Side-chain replacements in an antibody Fv modelled against a YCII-related protein

The target is a YCII-related domain-containing protein from Bacillales, or possibly one domain of it: MEQLEFLAIGKAKRENWLATMTPEEKAIMGKHLEYVRQMYAEGKVVLSGPCLDGAYGIIIYKAESAEDAQKFFENDPAVQTGVMDVELHPFKVGVMEGR

The starting antibody Fv has these heavy and light variable domains: VH: EVQLVQSGAEVKKPGESLKISCKGSGYDSHIFNIGWVRQMPGKGLEWMGMIIVVDSDTRYSPSFQGQVTISADKSITTAYLQWSSLKASDTAMYYCARVLLLAESGFEFPWGQGTLVTVSS VL: DIVMTQTPLSSPVTLGQPASISCRSSQSLVQPVGNNYLSWLQQRPGQPPRLLIYKASYRASGVPDRFSGSGAGTDFTLKISRVEAEDVGVYYCMQLLNRPGTFGGGTKVEIK

Modelled complex:
Amino acid sequence: MEQLEFLAIGKAKRENWLATMTPEEKAIMGKHLEYVRQMYAEGKVVLSGPCLDGAYGIIIYKAESAEDAQKFFENDPAVQTGVMDVELHPFKVGVMEGR
Amino acid sequence: EVQLVQSGAEVKKPGESLKISCKGSGYDSHIFNIGWVRQMPGKGLEWMGMIIVVDSDTRYSPSFQGQVTISADKSITTAYLQWSSLKASDTAMYYCARVLLLAESGFEFPWGQGTLVTVSS
Amino acid sequence: DIVMTQTPLSSPVTLGQPASISCRSSQSLVQPVGNNYLSWLQQRPGQPPRLLIYKASYRASGVPDRFSGSGAGTDFTLKISRVEAEDVGVYYCMQLLNRPGTFGGGTKVEIK
Repeated sequence: MEQLEFLAIGKAKRENWLATMTPEEKAIMGKHLEYVRQMYAEGKVVLSGPCLDGAYGIIIYKAESAEDAQKFFENDPAVQTGVMDVELHPFKVGVMEGR
Repeated sequence: EVQLVQSGAEVKKPGESLKISCKGSGYDSHIFNIGWVRQMPGKGLEWMGMIIVVDSDTRYSPSFQGQVTISADKSITTAYLQWSSLKASDTAMYYCARVLLLAESGFEFPWGQGTLVTVSS
Repeated sequence: DIVMTQTPLSSPVTLGQPASISCRSSQSLVQPVGNNYLSWLQQRPGQPPRLLIYKASYRASGVPDRFSGSGAGTDFTLKISRVEAEDVGVYYCMQLLNRPGTFGGGTKVEIK
């Protein structure tokens, strides 16, 4: 069965967010990282990572449908809490090392 | 099992301040995001604004910007709507509702029972 | 702001007959992944609003199947296949694509 790919983007809502996160925001980001690692272990993530300057982070999901990708995206604690400004887009990996 | 309970009806005079509340139960305090909706007598629903509680990100509809203050106390899962100086035109029913931020979200979960605010001389 | 325009303003309906309510948005409500971010609410007399339909066409829990939503982009429709006495009230469309959201002006459904 062919998998579709989707780009999730999480953008910082204020300047210097990484350096100024509250303990609560850090805790939510910890739950977010756990979620992404679990999804990767389940074969649902191609890659994920933050911009080191704190501008945004990405997750590239694999899913059988847009409906499934939307569910994966909406179950992310960072999305549910609104700690980041988020977007989800249909995507196609064009070039990737090891492919 | 998730519920929103609003504070009781208020009768006030023009110029007085007021703060009404919306308390959530059955919520994770980190996802306690609340919107406020006004319904003037005999009129439709108007979206006033909302608060994303985790960082107190408050967003107002243009006609309500500067007219009210939306806030929250996440330690008691309570959101607030407040006026510094009430006008007779603030007489309305005020609802709070849970806001989920994405596609299954919005006002699809519980609404509070409403708080009637009457402002008259 | 996204303007939501509902028609009709009033829909008197014979018991057991269908009702149809239209909602038009000033901008497309389609998300990049294809969902339409449009909800329908019901407000019975003297009650707070409740959710009927989300994502244009999905019924909320406990909503009878005589309610259906359809449409995409800027044009949406709520249908009640056979109006019952308990369906009397005001119906609103709502968008949360841009936050805070906006409501349509409402459509009053009543038994004639």

Residues are numbered sequentially along each chain. Antibody residues are marked heavy or light, and all others belong to the target. All structures and outcomes here come from computational prediction rather than measurement, so real binding may differ.

The site combines helices, loops and strands. In the starting model, CDR-H1 and CDR-H2 lie against the helical residues E24, I28, Q80 and T81 and the loop residues G82 and V83, while heavy D55 and D57 pair with K13. CDR-H3 reaches F73, E74 and V79, and CDR-L1 covers a largely nonpolar strand surface formed by F6, L88, H89 and P90. Each candidate is compared with the parent sequence, meaning the best design up to that point.

The first candidate carries heavy L101T, and its predicted affinity is essentially unchanged. The leucine in CDR-H3 rests against G82. Threonine keeps that contact and adds a hydrogen bond to the backbone of V79, while light V33 loses touch with F6. The gain and loss may offset each other, and the replacement is not kept.

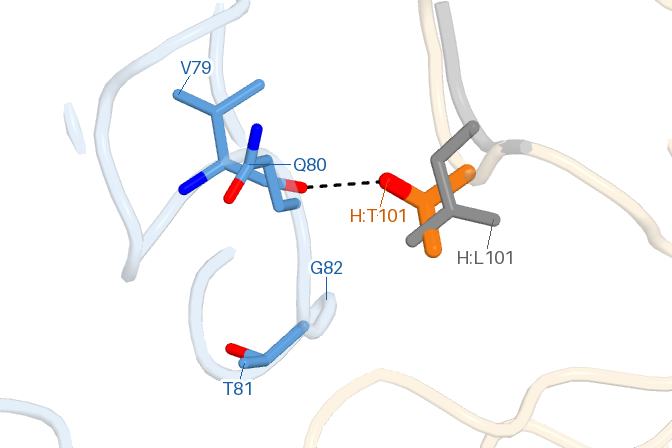
Heavy L101T beside target V79, Q80, T81 and G82, with the old side chain gray, the new one orange and target residues blue. Only one of the repeated predictions is pictured each time, with dashes for its possible hydrogen bonds; some don't hold up in repeat predictions, and the text doesn't count them.

Heavy I52L, in CDR-H2, lowers predicted affinity. Isoleucine lies against G82, where the lack of a side chain allows a close approach to the target backbone. Leucine has the same volume but branches farther out. The candidate cannot be placed reliably on the target, so its contacts do not explain why this small change is unfavorable in the present sequence.

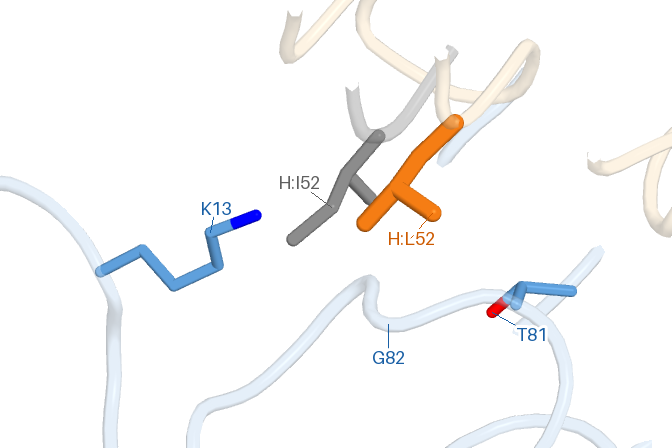
Heavy I52L with target K13, T81 and G82.

Combining heavy I52Y, heavy D55H and light Q31H gives lower predicted affinity. In the parent sequence, heavy I52 meets G82, heavy D55 forms a salt bridge with K13, and light Q31 only grazes Q70. The new binding geometry is uncertain. A bulky ring near G82 and the loss of charge near K13 are plausible costs, but their effects cannot be separated.

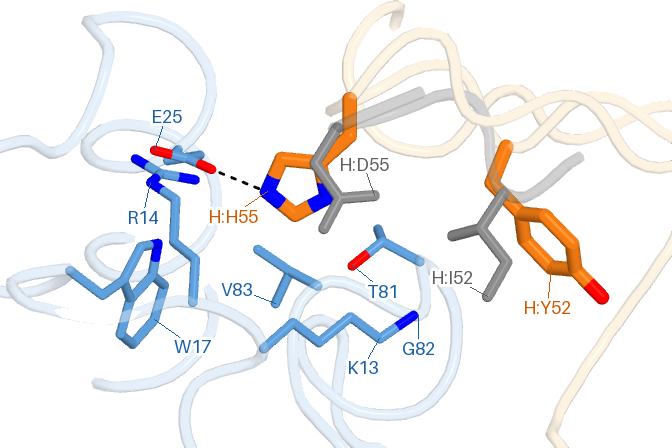
Heavy D55H and I52Y among target K13, E25, G82 and V83.

With heavy L100V, predicted affinity stays about level. Neither leucine nor valine makes a lasting target contact from this CDR-H3 position, which probably explains why shortening the side chain matters little. The starting design remains the parent sequence.

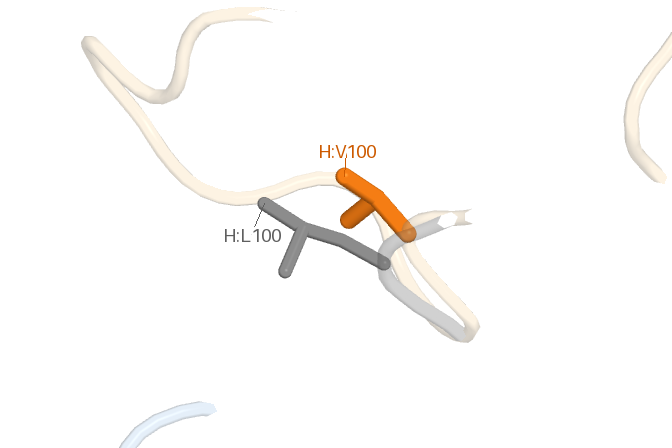
Heavy L100V, with no target residue near enough to be drawn.

Heavy H30K yields a candidate of lower predicted affinity. The CDR-H1 histidine hydrogen-bonds to E24 and lies against both E24 and I28. Lysine might seem a natural partner for glutamate, yet no dependable complex emerges. A flexible chain may be a poor substitute for a ring that offers a polar group and a flat surface together.

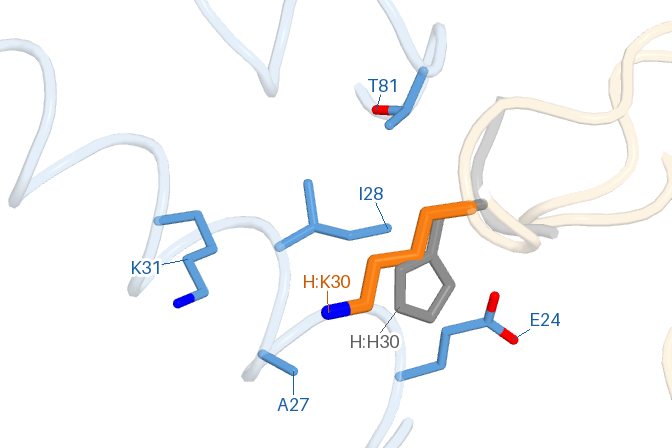
Heavy H30K near target E24, I28 and K31.

The next candidate joins heavy N33L, heavy V54I and light P32I, and predicted affinity falls. Heavy N33 initially sits at the edge of Q80 and T81, heavy V54 nestles among E24, I28 and V83, and light P32 meets H89. Each replacement adds nonpolar bulk, which these surfaces may not accommodate, but with the arrangement unresolved none can be singled out.

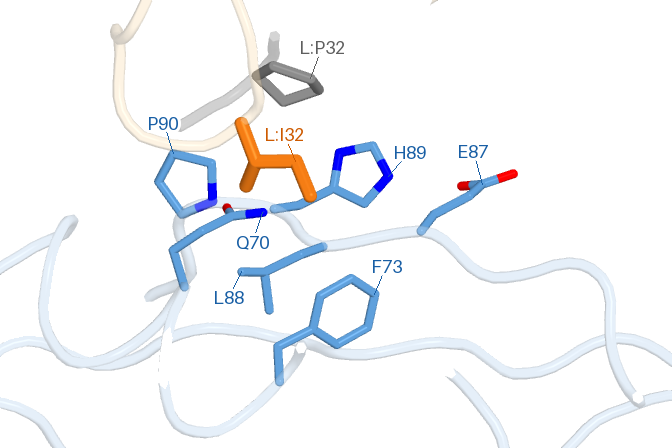
Light P32I laid onto the parent pose, near target L88, H89 and P90.

For heavy D55S, predicted affinity is lower. The aspartate has mixed surroundings, with a salt bridge to K13 and the like charge of E25 close by. Serine would remove both attraction and repulsion. Although its position is uncertain, the result suggests that the attraction is worth more.

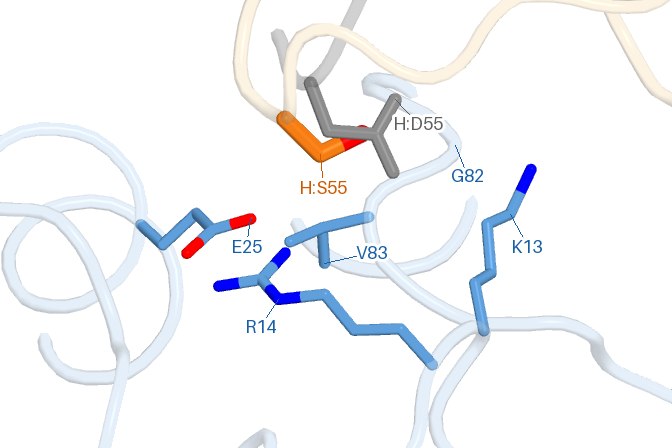
Heavy D55S with target K13, R14 and E25.

Heavy D28A takes predicted affinity below that of the parent sequence. This CDR-H1 aspartate makes only marginal contact with K31, and the alanine candidate has no well-defined placement. Opposite charges attract without close packing, so the loss may be electrostatic, though an effect on loop shape is also possible.

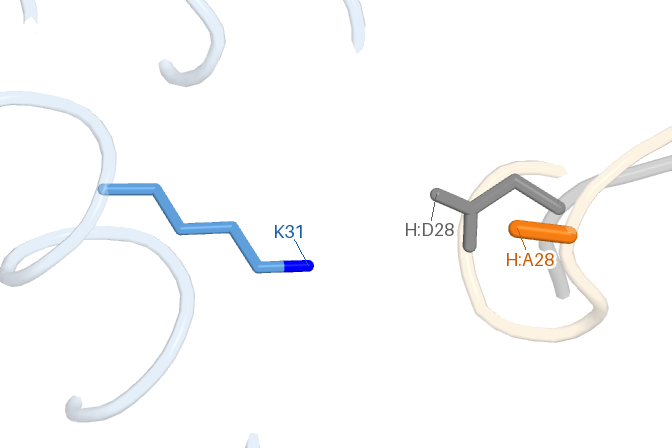
Heavy D28A laid onto the parent pose, beside target K31.

Under heavy I52E, predicted affinity declines. A charged side chain replaces the hydrocarbon that covers G82, and the model leaves the complex unsettled. Burying a carboxylate costs it its bound water, and nearby K13 may be unable to repay that cost.

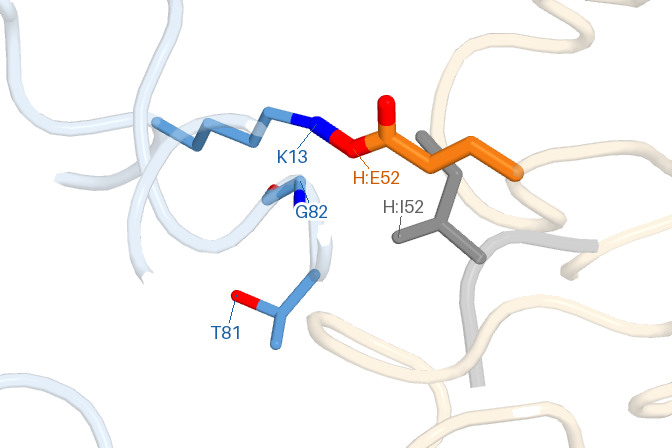
Heavy I52E near target K13, T81 and G82.

Heavy L100V, heavy L102G and light V33L together give higher predicted affinity. Light L33 keeps the valine's contacts with F6, L88, H89 and P90 and extends to the helical residues A66 and Q70. Heavy G102 gives up the leucine's packing against F73, E74 and V79 and merely skims the surface. Heavy V100 still has no steady partner, and heavy H30 loses its hydrogen bond to E24. Fuller coverage by the light-chain leucine is an appealing explanation, but the candidate does not isolate it. All three replacements enter the parent sequence.

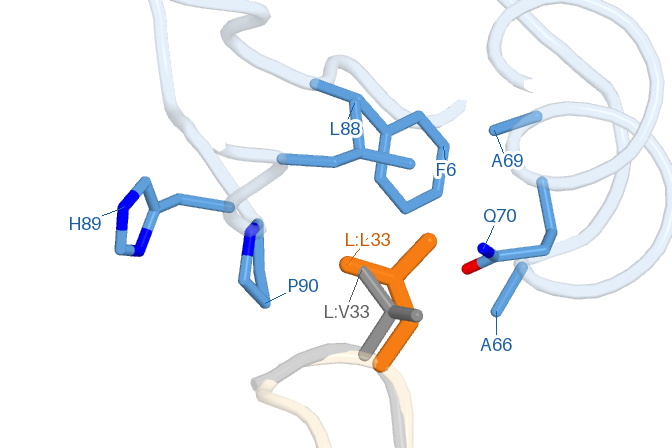
Light V33L among target F6, A66, Q70, L88, H89 and P90.

Light L33D makes predicted affinity much lower. The leucine spans the mostly nonpolar patch around F6, A66 and L88, whereas the aspartate candidate finds no reliable position. A short, charged side chain probably covers this patch poorly and is costly to bury there.

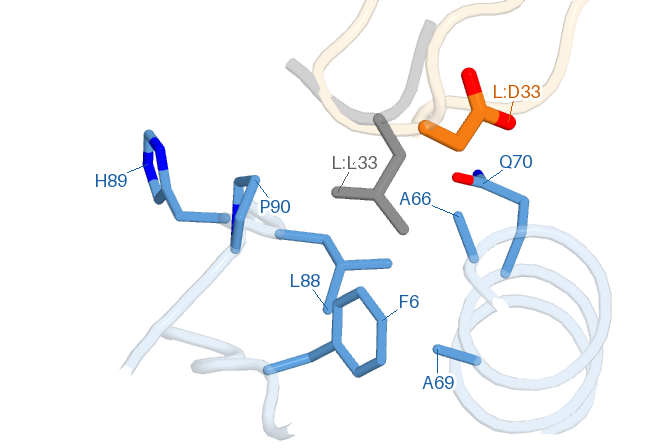
Light L33D laid onto the parent pose, facing target F6, A66, Q70 and L88.

With heavy R59T, predicted affinity drops steeply. The CDR-H2 arginine forms a salt bridge with D85, despite lying near the positive K13. Threonine has neither the reach nor the charge for that pairing. Its loss may contribute, but without a trustworthy structure it cannot be distinguished from a role for arginine in supporting the antibody's own loops.

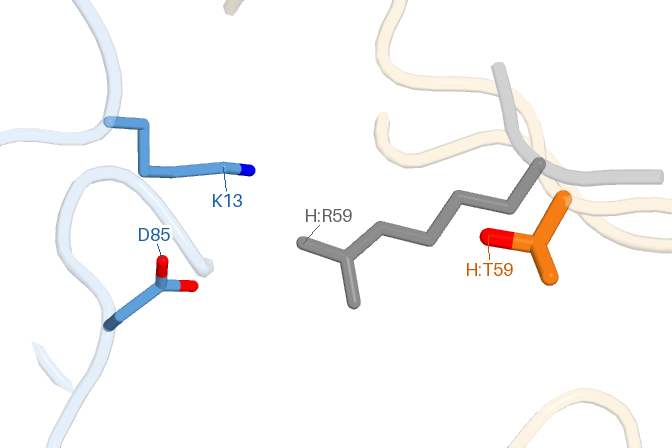
Heavy R59T with target K13 and D85.

Heavy D57Q results in far lower predicted affinity. The aspartate lies against K13 and forms a salt bridge with it. Glutamine can make hydrogen bonds but is longer and neutral, and its contacts cannot be assigned. Together with heavy D55S, this suggests that K13 favors negatively charged partners.

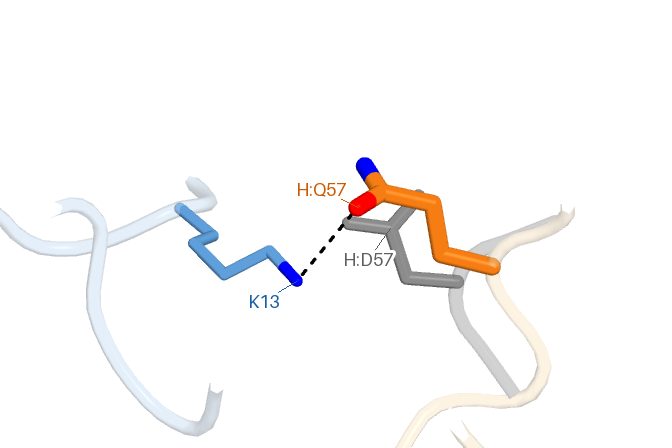
Heavy D57Q beside target K13.

A candidate bearing heavy G102V, light P32I and light N35D has much lower predicted affinity. In the parent sequence, heavy G102 brushes E74, V79 and Q80, light P32 rests on H89, and light N35 just reaches Q70. The new interface is undetermined. Light P32I has now appeared in two unfavorable combinations, so the proline may help shape CDR-L1, but the accompanying replacements could equally be responsible.

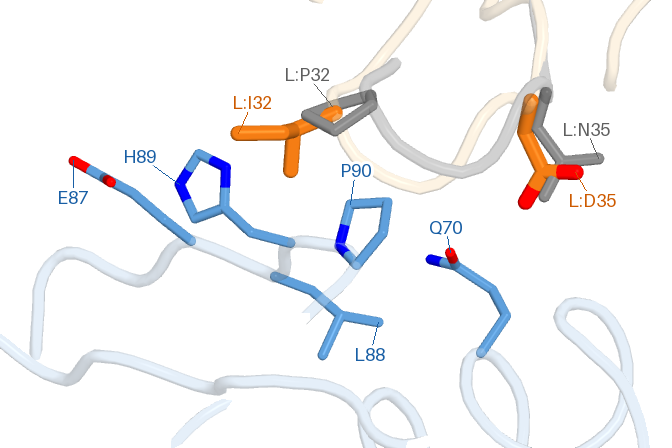
Light P32I and N35D laid onto the parent pose, near target Q70, H89 and P90.

Heavy G102P raises predicted affinity. Proline settles against E74 and V79, where glycine makes only glancing contact. Elsewhere, heavy N33 gains a hydrogen bond to the backbone of Q80, heavy V100 meets Q80, and heavy V54 reaches E25. Heavy I31 loses contact with T81 and heavy R59 loses its salt bridge to D85, so that bridge appears dispensable here. Proline restricts the backbone and may hold CDR-H3 in a shape suited to this helical surface. It is carried forward.

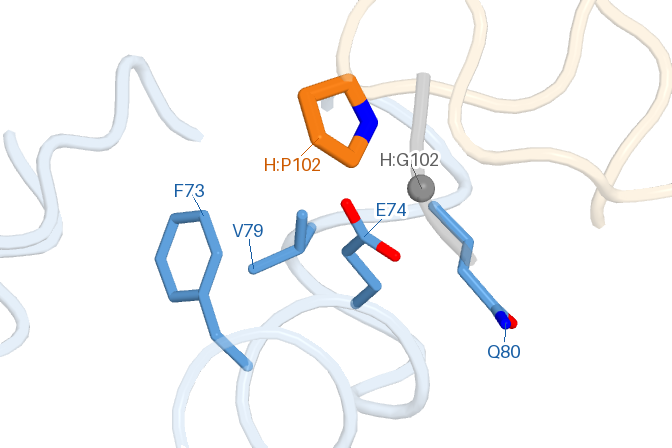
Heavy G102P with target F73, E74, V79 and Q80.

Heavy I52L is applied to this parent sequence, and predicted affinity is higher. Leucine lies against G82 just as isoleucine does, while neighboring heavy V54 trades contact with E24 for contact with T81. The same replacement is unfavorable in the starting design, which suggests that the intervening changes alter how CDR-H2 sits and thus which branching pattern fits. The leucine is retained.

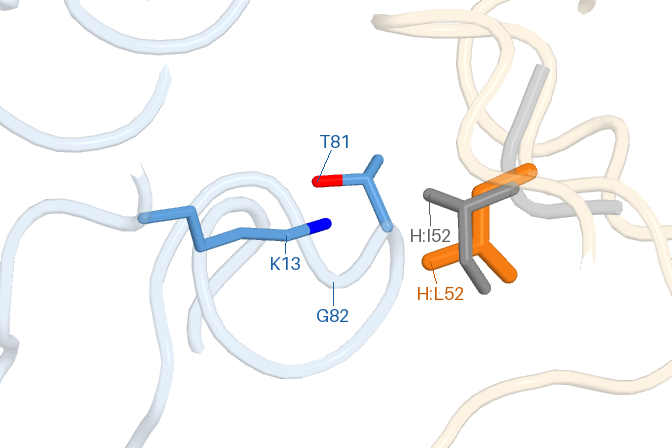
Heavy I52L beside target K13, T81 and G82.

Heavy I31T, L52H and S105A in combination leave predicted affinity far lower. Heavy T31 preserves the isoleucine's contacts with Q80 and T81, and heavy A105 touches E74 as the serine does. Heavy H52 exchanges packing at G82 for a hydrogen bond to K13. Meanwhile, heavy V54 comes away from E25 and I28, and heavy V100 from Q80. The new bond apparently fails to make up for this wider loosening, which cannot be traced to any one replacement.

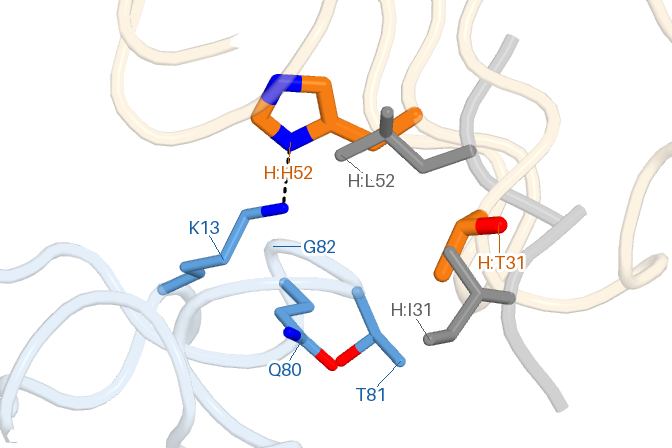
Heavy L52H and I31T with target K13, Q80, T81 and G82.

With heavy V53H, predicted affinity is lower. The CDR-H2 valine has no persistent target contact, whereas histidine meets E24, and heavy F107 gains contact with N75. These added contacts do not explain the decline, which may arise within the antibody loop itself. The valine stays.

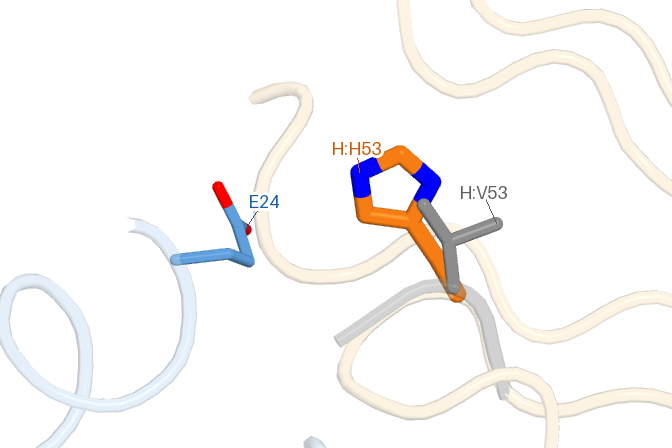
Heavy V53H beside target E24.

The best design in the series carries heavy I52L, L100V and L102P with light V33L. Its modelled interface is well defined, and its predicted affinity is much higher than that of the starting design.

Its sequence is: VH: EVQLVQSGAEVKKPGESLKISCKGSGYDSHIFNIGWVRQMPGKGLEWMGMILVVDSDTRYSPSFQGQVTISADKSITTAYLQWSSLKASDTAMYYCARVVLPAESGFEFPWGQGTLVTVSS VL: DIVMTQTPLSSPVTLGQPASISCRSSQSLVQPLGNNYLSWLQQRPGQPPRLLIYKASYRASGVPDRFSGSGAGTDFTLKISRVEAEDVGVYYCMQLLNRPGTFGGGTKVEIK

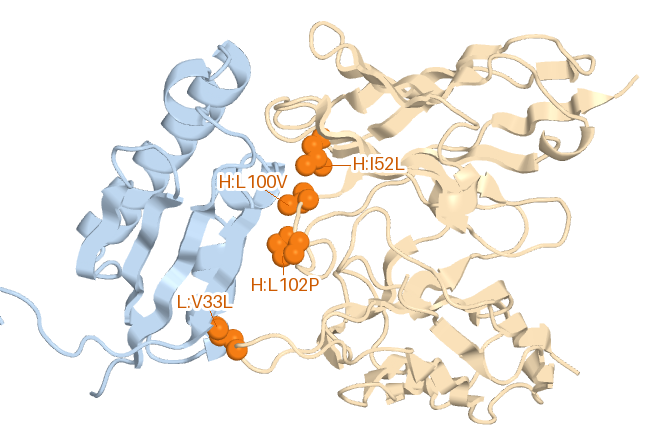
The whole final complex, with the target pale blue, the antibody pale orange and side chains that differ from the start as orange spheres.

Around K13 and G82, the predictions favor acidic side chains beside compact nonpolar ones. Heavy D55 and D57 pair with K13, heavy L52 covers G82, and heavy V54 fits among E25, I28, T81 and V83. The choice between leucine and isoleucine at heavy position 52 depends on the surrounding sequence, while glutamate alone and tyrosine or histidine in combinations fare poorly there.

Along the helical surface from Q70 to T81, the favored design has proline at heavy position 102, resting against E74 alongside heavy S105 and F107. Heavy I31 covers Q80 and T81, and both heavy N33 and the backbone of heavy L101 hydrogen-bond to the backbone of Q80. Light N35 and Y37 offer hydrogen bonds to Q70, and light K55 forms a salt bridge with E74, although these contributions are not tested individually. The patch around F6 and L88 is best served by an aliphatic side chain such as light L33, with light P32 next to it against H89.

The predictions argue against placing an acid on that nonpolar patch, neutralizing heavy D28, D55 or D57, and exchanging heavy H30 for lysine or heavy R59 for threonine. They favor matching charge and shape across the whole site, since an extra hydrogen bond or contact does not by itself bring higher predicted affinity.